The target is an ester cyclase.

Target sequence: MSTANNKRLMKRFVEFINTSSEVLSKELIATEAKFFVPGQKEPLEGPTGYLNIINMMRSGFSDIQWELEDMVAEDNQIAARFTMRGTHDGLFFNVPATFRTIEVKAVNFYKFYNDQIIEEFGQPDLLNLLQQIGALPSMN

Starting minibinder sequence: SSEEEQRAALLAEQRAQIEQRFAQMDPSDPENAIFIRIMRKMLEDSGEDAVRPVLLAVIHYQQYKERKAQ

Predicted complex (target, then binder):
């Protein structure tokens, strides 16, 4: 697989996460894909696992969108840098809607096999997110 | 300014933490080698905007690798 092809798949993956498309999830994500998040012993799995992640974000930020800023690819792996924007209009981590907007950065690391994502590491900067909605004090 | 100096110091500290964590990774593991090269390229390409997000990604990756070794 070429890095150029994997970069094209990442752009389709951005479409998937911005639309919550079940069709795209099954096309782009391997059934056995593993998604490793901090603080969880077991990885989330497959298209359903990833949809659960993005739907949890949308439950707090119904208008959330991810902007792909940059990608670095080598072999079957890509680091993707995102800016995540939305309005805090629902309950999130037990914080009621504040209607403040967020702009949160993330770098996620993806592995590809057979034109599908088989693994992801990373998560949004949750600390910064909670600071932006007023749930935690600002930090330098 | 004091704010600009504090920001520069924080970024320098975060960059140092990234390199310290890279140095802790086994370089003979090809997964680590690729991860480090990709993260360094991201820092080079994106500059200051990537520093904190990359540090968080490195911490997460390292915790996962440590958990797997148990």
């Amino acid at each position: 697989m070429s890095t150029a092809n994997n970069k094209r798949l990442m752009k389709r993956f951005v479409e998937f996460i911005n639309t919550s498309s079940e069709v795209l999830s099954k096309e782009l994500i391997a059934t056995e894909a593993k998604f490793f998040v901090p603080g969880q012993k077991e990885p989330l799995e497959g298209p359903t696992g990833y949809l659960n992640i993005i739907n949890m974000m949308r439950s707090g930020f119904s208008d959330i969108q991810w902007e792909l800023e940059d990608m670095v690819a080598e072999d079957n792996q890509i680091a993707a840098r995102f800016t995540m924007r939305g309005t805090h209009d629902g309950l999130f981590f037990n914080v009621p809607a504040t209607f403040r907007t967020i702009e949160v950065k993330a770098v996620n690391f993806y592995k590809f096999y057979n034109d599908q994502i088989i693994e992801e590491f990373g998560q949004p900067d949750l600390l910064n997110l909670l600071q932006q909605i007023g749930a935690l004090p600002s930090m330098n | 300014s004091s704010e600009e100096e504090q920001r520069a110091a924080l970024l320098a500290e975060q960059r140092a933490q990234i390199e310290q964590r890279f140095a802790q990774m086994d370089p003979s593991d090809p997964e680590n080698a690729i991860f480090i090269r990709i993260m360094r390229k991201m820092l080079e390409d994106s500059g200051e905007d990537a520093v904190r997000p990359v540090l968080l990604a490195v911490i997460h990756y390292q915790q996962y690798k440590e958990r797997k070794a148990q």

Every structure and every binding outcome here comes from computation, and nothing has been measured.

## Round 1: Arg37

Q: What does R37L, in the binder's second helix, do to the starting design?

A: It is predicted to weaken binding greatly. Arg37 forms a salt bridge with the target's Glu74. Leucine still touches that glutamate but offers it no opposite charge, which is the likely cost. The starting design remains the parent, the best design so far and the one on which the next change is made.

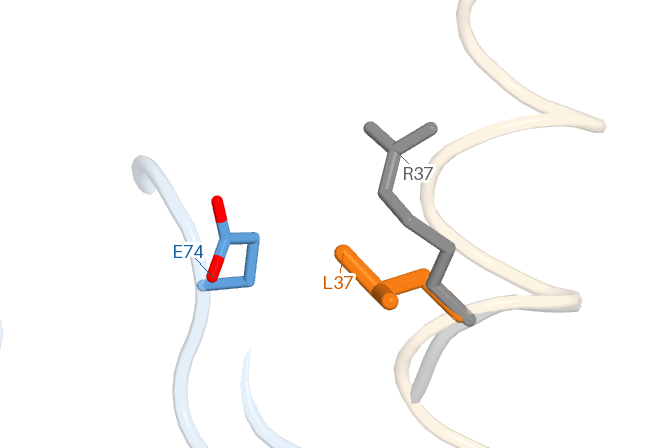
R37L beside the target's Glu74, with the old side chain in gray, the new one in orange and target residues in blue. Here and below, any dashes link polar atoms that lie close in one sampled model; the text counts only contacts that most of the models share.

## Round 2: Arg52

Q: What happens when R52E reverses a charge in the third helix?

A: Predicted binding stays about the same. Arg52 lies against the target's Asp125 in a salt bridge, whereas glutamate puts like charges close together. The contacts do not explain why this is tolerated, but salt bridges evidently differ in worth. The parent stays.

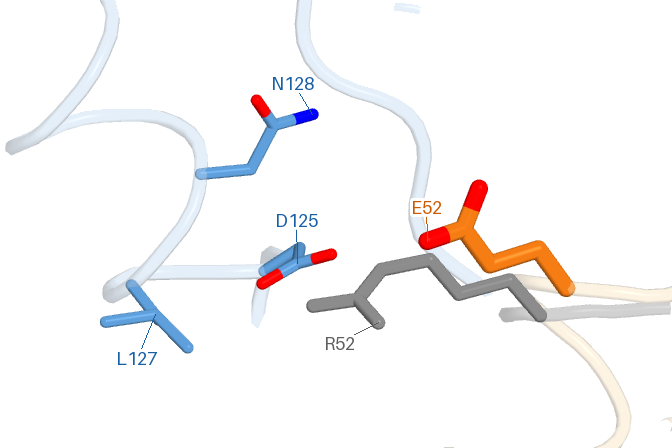
R52E with the target's Asp125, Leu127 and Asn128.

## Round 3: Ala50

Q: How does an added acid, A50D in the third helix, fare?

A: It is expected neither to help nor to hurt. Alanine only grazes the target's Arg81, while aspartate forms salt bridges with both Arg81 and Lys105. Meanwhile the binder's Ser46 loses its hydrogen bond to target Asp70, and binder Met39 leaves target Phe109. Gains and losses may cancel, and the change is not kept.

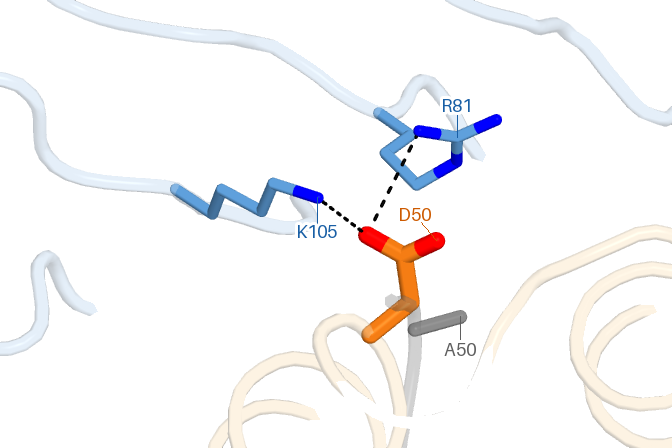
A50D with the target's Arg81 and Lys105.

## Round 4: Ile34

Q: What comes of placing an aromatic ring in the second helix with I34Y?

A: The variant is predicted to bind much more weakly. Ile34 rests against the target's Glu74 and Gln77. Tyrosine gives up that packing and hydrogen-bonds to target Asp75 instead. A hydrogen bond that water could also supply seems a poor trade for a close fit, and Ile34 stays.

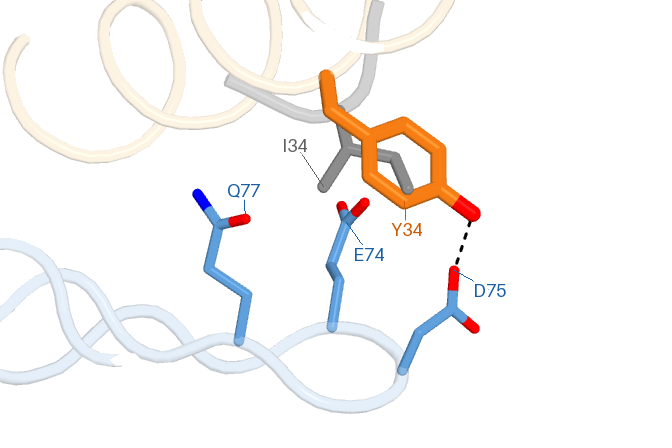
I34Y with the target's Glu74, Asp75 and Gln77.

## Round 5: Leu56

Q: Does L56M, one nonpolar residue for another in the third helix, make a difference?

A: Hardly any, in predicted binding. Leu56 leans on the target's Asp125, while the more flexible methionine finds no lasting partner. The binder's His60 also loses touch with target Phe121 and Gly122, and binder Tyr64 reaches target Glu119. This stretch appears able to rearrange at little cost. The parent is unchanged.

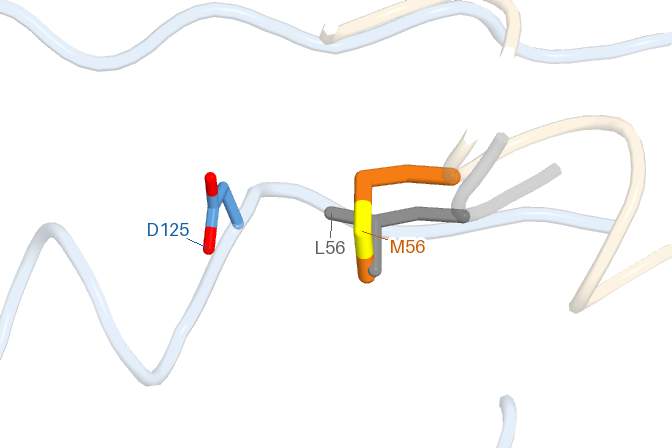
L56M near the target's Asp125.

## Round 6: Tyr64

Q: What is the effect of exchanging rings with Y64H, late in the third helix?

A: The change is predicted to strengthen binding. Histidine sits against the target's Phe36 and Phe121, just as tyrosine does, and the binder's Met39 gains contact with target Ala79. A smaller side chain may settle more easily against these rings, although the contacts reveal no clear cause. Y64H is carried forward in the new parent.

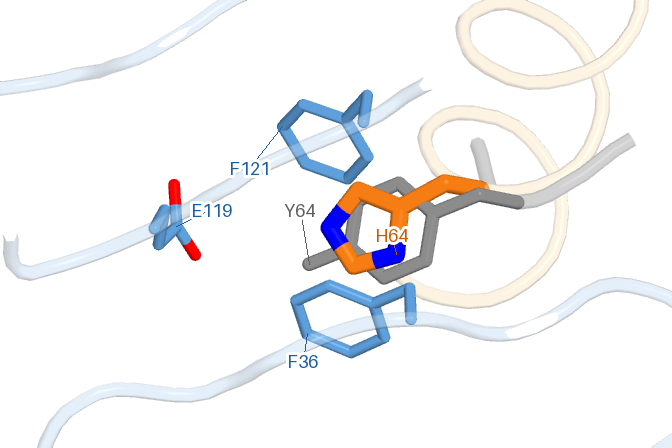
Y64H with the target's Phe36, Glu119 and Phe121.

## Round 7: Ile38

Q: How does the second helix respond to I38H?

A: This is expected to hurt binding badly. Ile38 nestles among the target's Val72, Glu74, Gln77, Ala79 and Phe109. Histidine touches all of these and Ile78 too, but the binder's Ile34, Met39 and Met42 each lose some packing. A flat, polar ring probably suits this largely nonpolar patch poorly and disturbs its neighbors. The parent keeps isoleucine.

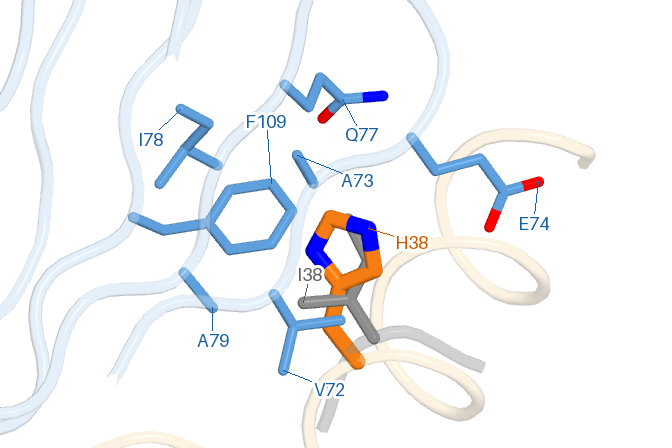
I38H among the target's Val72, Glu74, Gln77, Ile78, Ala79 and Phe109.

## Round 8: Glu31

Q: Where does E31Y, early in the second helix, leave the design?

A: It is predicted to bind more weakly. Glu31 forms a salt bridge with the target's Lys111, while also sitting near the like charge of Glu119. Tyrosine removes both interactions and simply lies against the lysine. The attraction appears to be worth more than relief from the repulsion, and Glu31 is retained.

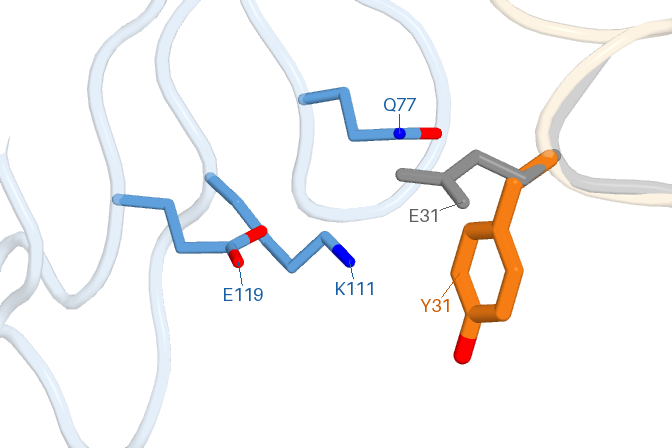
E31Y with the target's Gln77, Lys111 and Glu119.

## Round 9: Lys68

Q: What follows from trimming a side chain near the binder's end with K68A?

A: The prediction is essentially unchanged. Lys68 only brushes the target's Glu119, and alanine makes no consistent contact. With so little interaction to begin with, there is probably little to lose. The change is set aside.

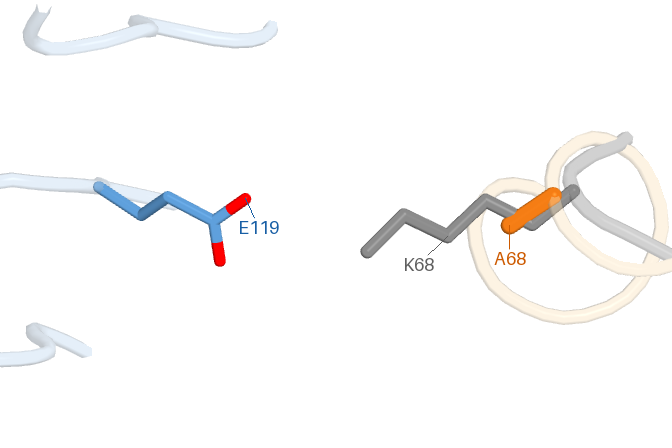
K68A near the target's Glu119.

## Round 10: Met42

Q: What does the bulkier side chain of M42F do in the second helix?

A: Binding is predicted to weaken sharply. Met42 lies across the target's strands, touching Asp70, Val72, Ala79, Ala80 and Arg81. Phenylalanine adds Met71 and Val107, yet the binder's Met39 loses target Ala79, and binder Leu56 and His60 lose target Gln123. The rigid ring may shift the helices where methionine can bend to fit. Met42 stays.

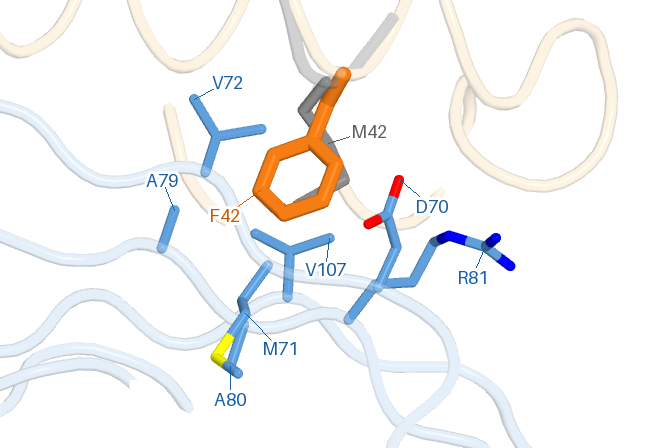
M42F with the target's Asp70, Met71, Val72, Ala79, Arg81 and Val107.

## Round 11: Asp49

Q: And D49W, near the start of the third helix?

A: It is expected to hurt. Asp49 makes only glancing contact with the target's Arg81 and Lys105. Tryptophan rests against Lys105, while the binder's Val54 gains target Val107 and binder His60 loses target Pro38. An acid may be useful near these positive charges even without a salt bridge, so its removal could explain the result. The parent stands.

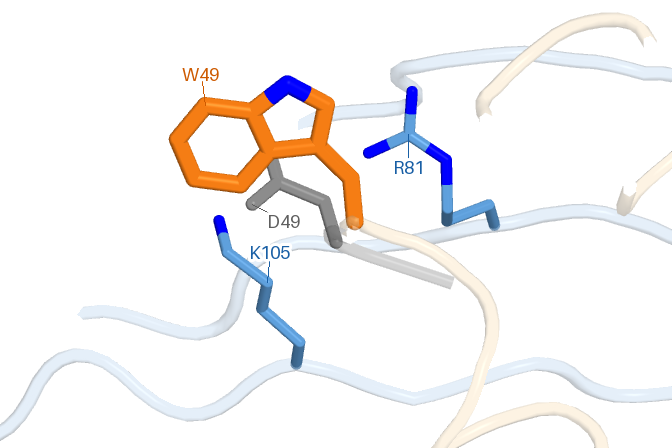
D49W with the target's Arg81 and Lys105.

## Round 12: His64

Q: What happens if H64M replaces the ring at this position with a flexible chain?

A: The variant is predicted to bind about as tightly as the parent. Methionine keeps the contacts with the target's Phe36 and Phe121, though the binder's His60 loses its hydrogen bond to the Phe36 backbone. A ring seems unnecessary here, and both histidine and methionine are smaller than the original tyrosine. His64 remains.

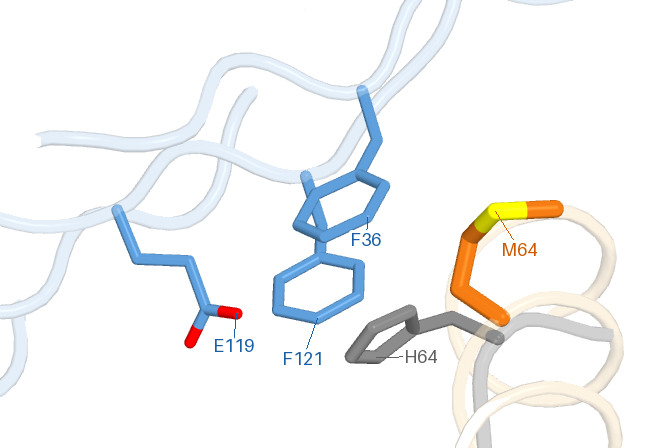
H64M with the target's Phe36, Glu119 and Phe121.

## Round 13: Ala57

Q: How does a longer, polar side chain fare in the middle of the third helix, with A57Q?

A: This design is predicted to bind more tightly. Alanine touches only the target's Val107. Glutamine keeps that contact, extends to Phe109 and Phe121, and hydrogen-bonds to the backbones of Val107 and Phe121. Its amide can both donate and accept hydrogen bonds, so it probably fills spare room while satisfying its own polar atoms. Some packing by the binder's Met39, Met42 and Arg52 is lost, apparently at an affordable price. A57Q joins Y64H in the new parent.

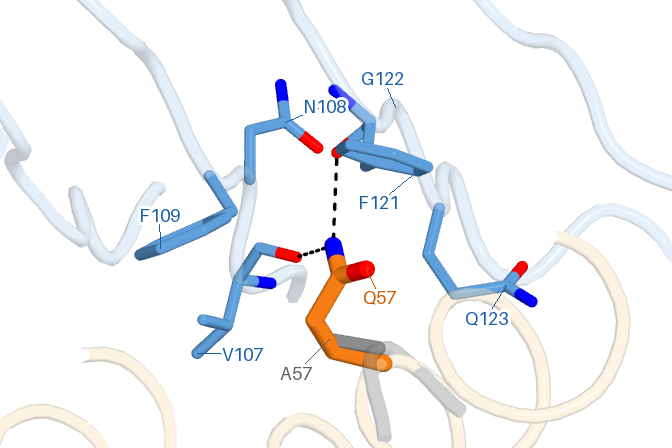
A57Q with the target's Val107, Asn108, Phe109, Phe121 and Gly122.

## Round 14: Met42

Q: What about a smaller side chain in the second helix, M42A?

A: It is predicted to weaken binding severely. Methionine covers the target's Asp70, Val72, Ala79 and Arg81, whereas alanine scarcely reaches Val72, Ala79 and Val107, probably leaving a hollow. Together with M42F, this suggests that the site needs filling by a side chain of suitable shape. The parent keeps Met42.

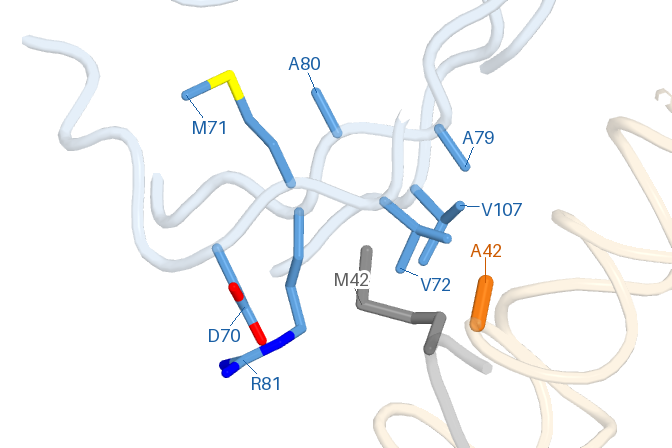
M42A with the target's Asp70, Val72, Ala79, Arg81 and Val107.

## Round 15: Arg37

Q: How does R37Y compare with the parent's arginine?

A: It is expected to bind far more weakly. The variant cannot be placed on the target with confidence, so its contacts are unknown. Like leucine, tyrosine lacks the charge for a salt bridge with the target's Glu74, which again points to that pairing as important. Arg37 is retained.

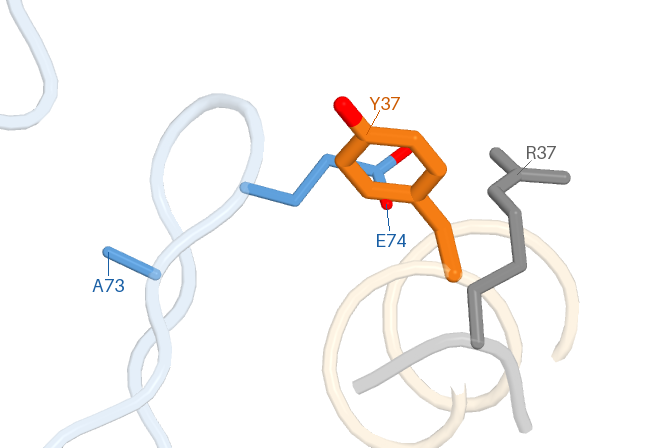
R37Y near the target's Ala73 and Glu74, with the variant superimposed on the parent's pose.

## Round 16: Ile38

Q: What does moving the side chain's branch point with I38L do?

A: Predicted binding is about level with the parent's. Leucine keeps the target's Val72, Glu74, Gln77 and Phe109, and trades Ala79 for Ala73 and Ile78. The binder's Met39 and Gln57 lose some packing while Met42 gains a little. Set beside I38H, this suggests that aliphatic character matters more than exact branching. Ile38 stays.

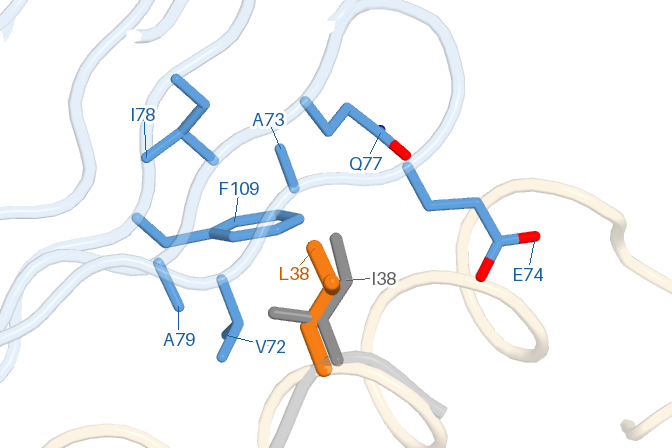
I38L among the target's Val72, Ala73, Glu74, Gln77, Ile78, Ala79 and Phe109.

## The final design

The best design overall carries A57Q/Y64H. It is predicted to bind more tightly than the starting design, and its interface is modelled with confidence.

Final sequence: SSEEEQRAALLAEQRAQIEQRFAQMDPSDPENAIFIRIMRKMLEDSGEDAVRPVLLQVIHYQQHKERKAQ

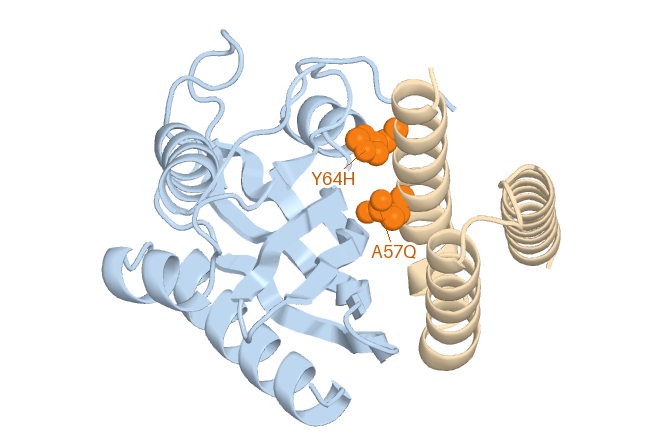
The final complex, with the target in pale blue, the binder in pale orange and the side chains changed by A57Q/Y64H as orange spheres.

## What this target wants

The predictions favor a second helix that fits closely against the target's strands. The binder needs an aliphatic residue, isoleucine or leucine, at position 38 against target Val72 and Phe109, and methionine at 42 across target Val72, Ala79 and Arg81. Isoleucine suits position 34, beside target Glu74 and Gln77. Charges flank this packing: binder Arg37 pairs with target Glu74, and binder Glu31, whose replacement costs less, with target Lys111.

On the binder's third helix, the predictions favor glutamine at 57, which reaches the target backbone at Val107 and Phe121. They prefer a medium-sized side chain at 64, histidine or methionine, against target Phe36 and Phe121, and aspartate over tryptophan at 49, near target Arg81 and Lys105. Binder positions 50, 52, 56 and 68 accept the changes tried with little predicted effect.

The predictions argue against the rings tried at binder positions 34, 38 and 42, against shrinking Met42 to alanine, and against removing the charges at 31, 37 and 49. They also warn against judging a change by its new contacts alone, since a side chain can touch more of this target and still be predicted to bind far more weakly.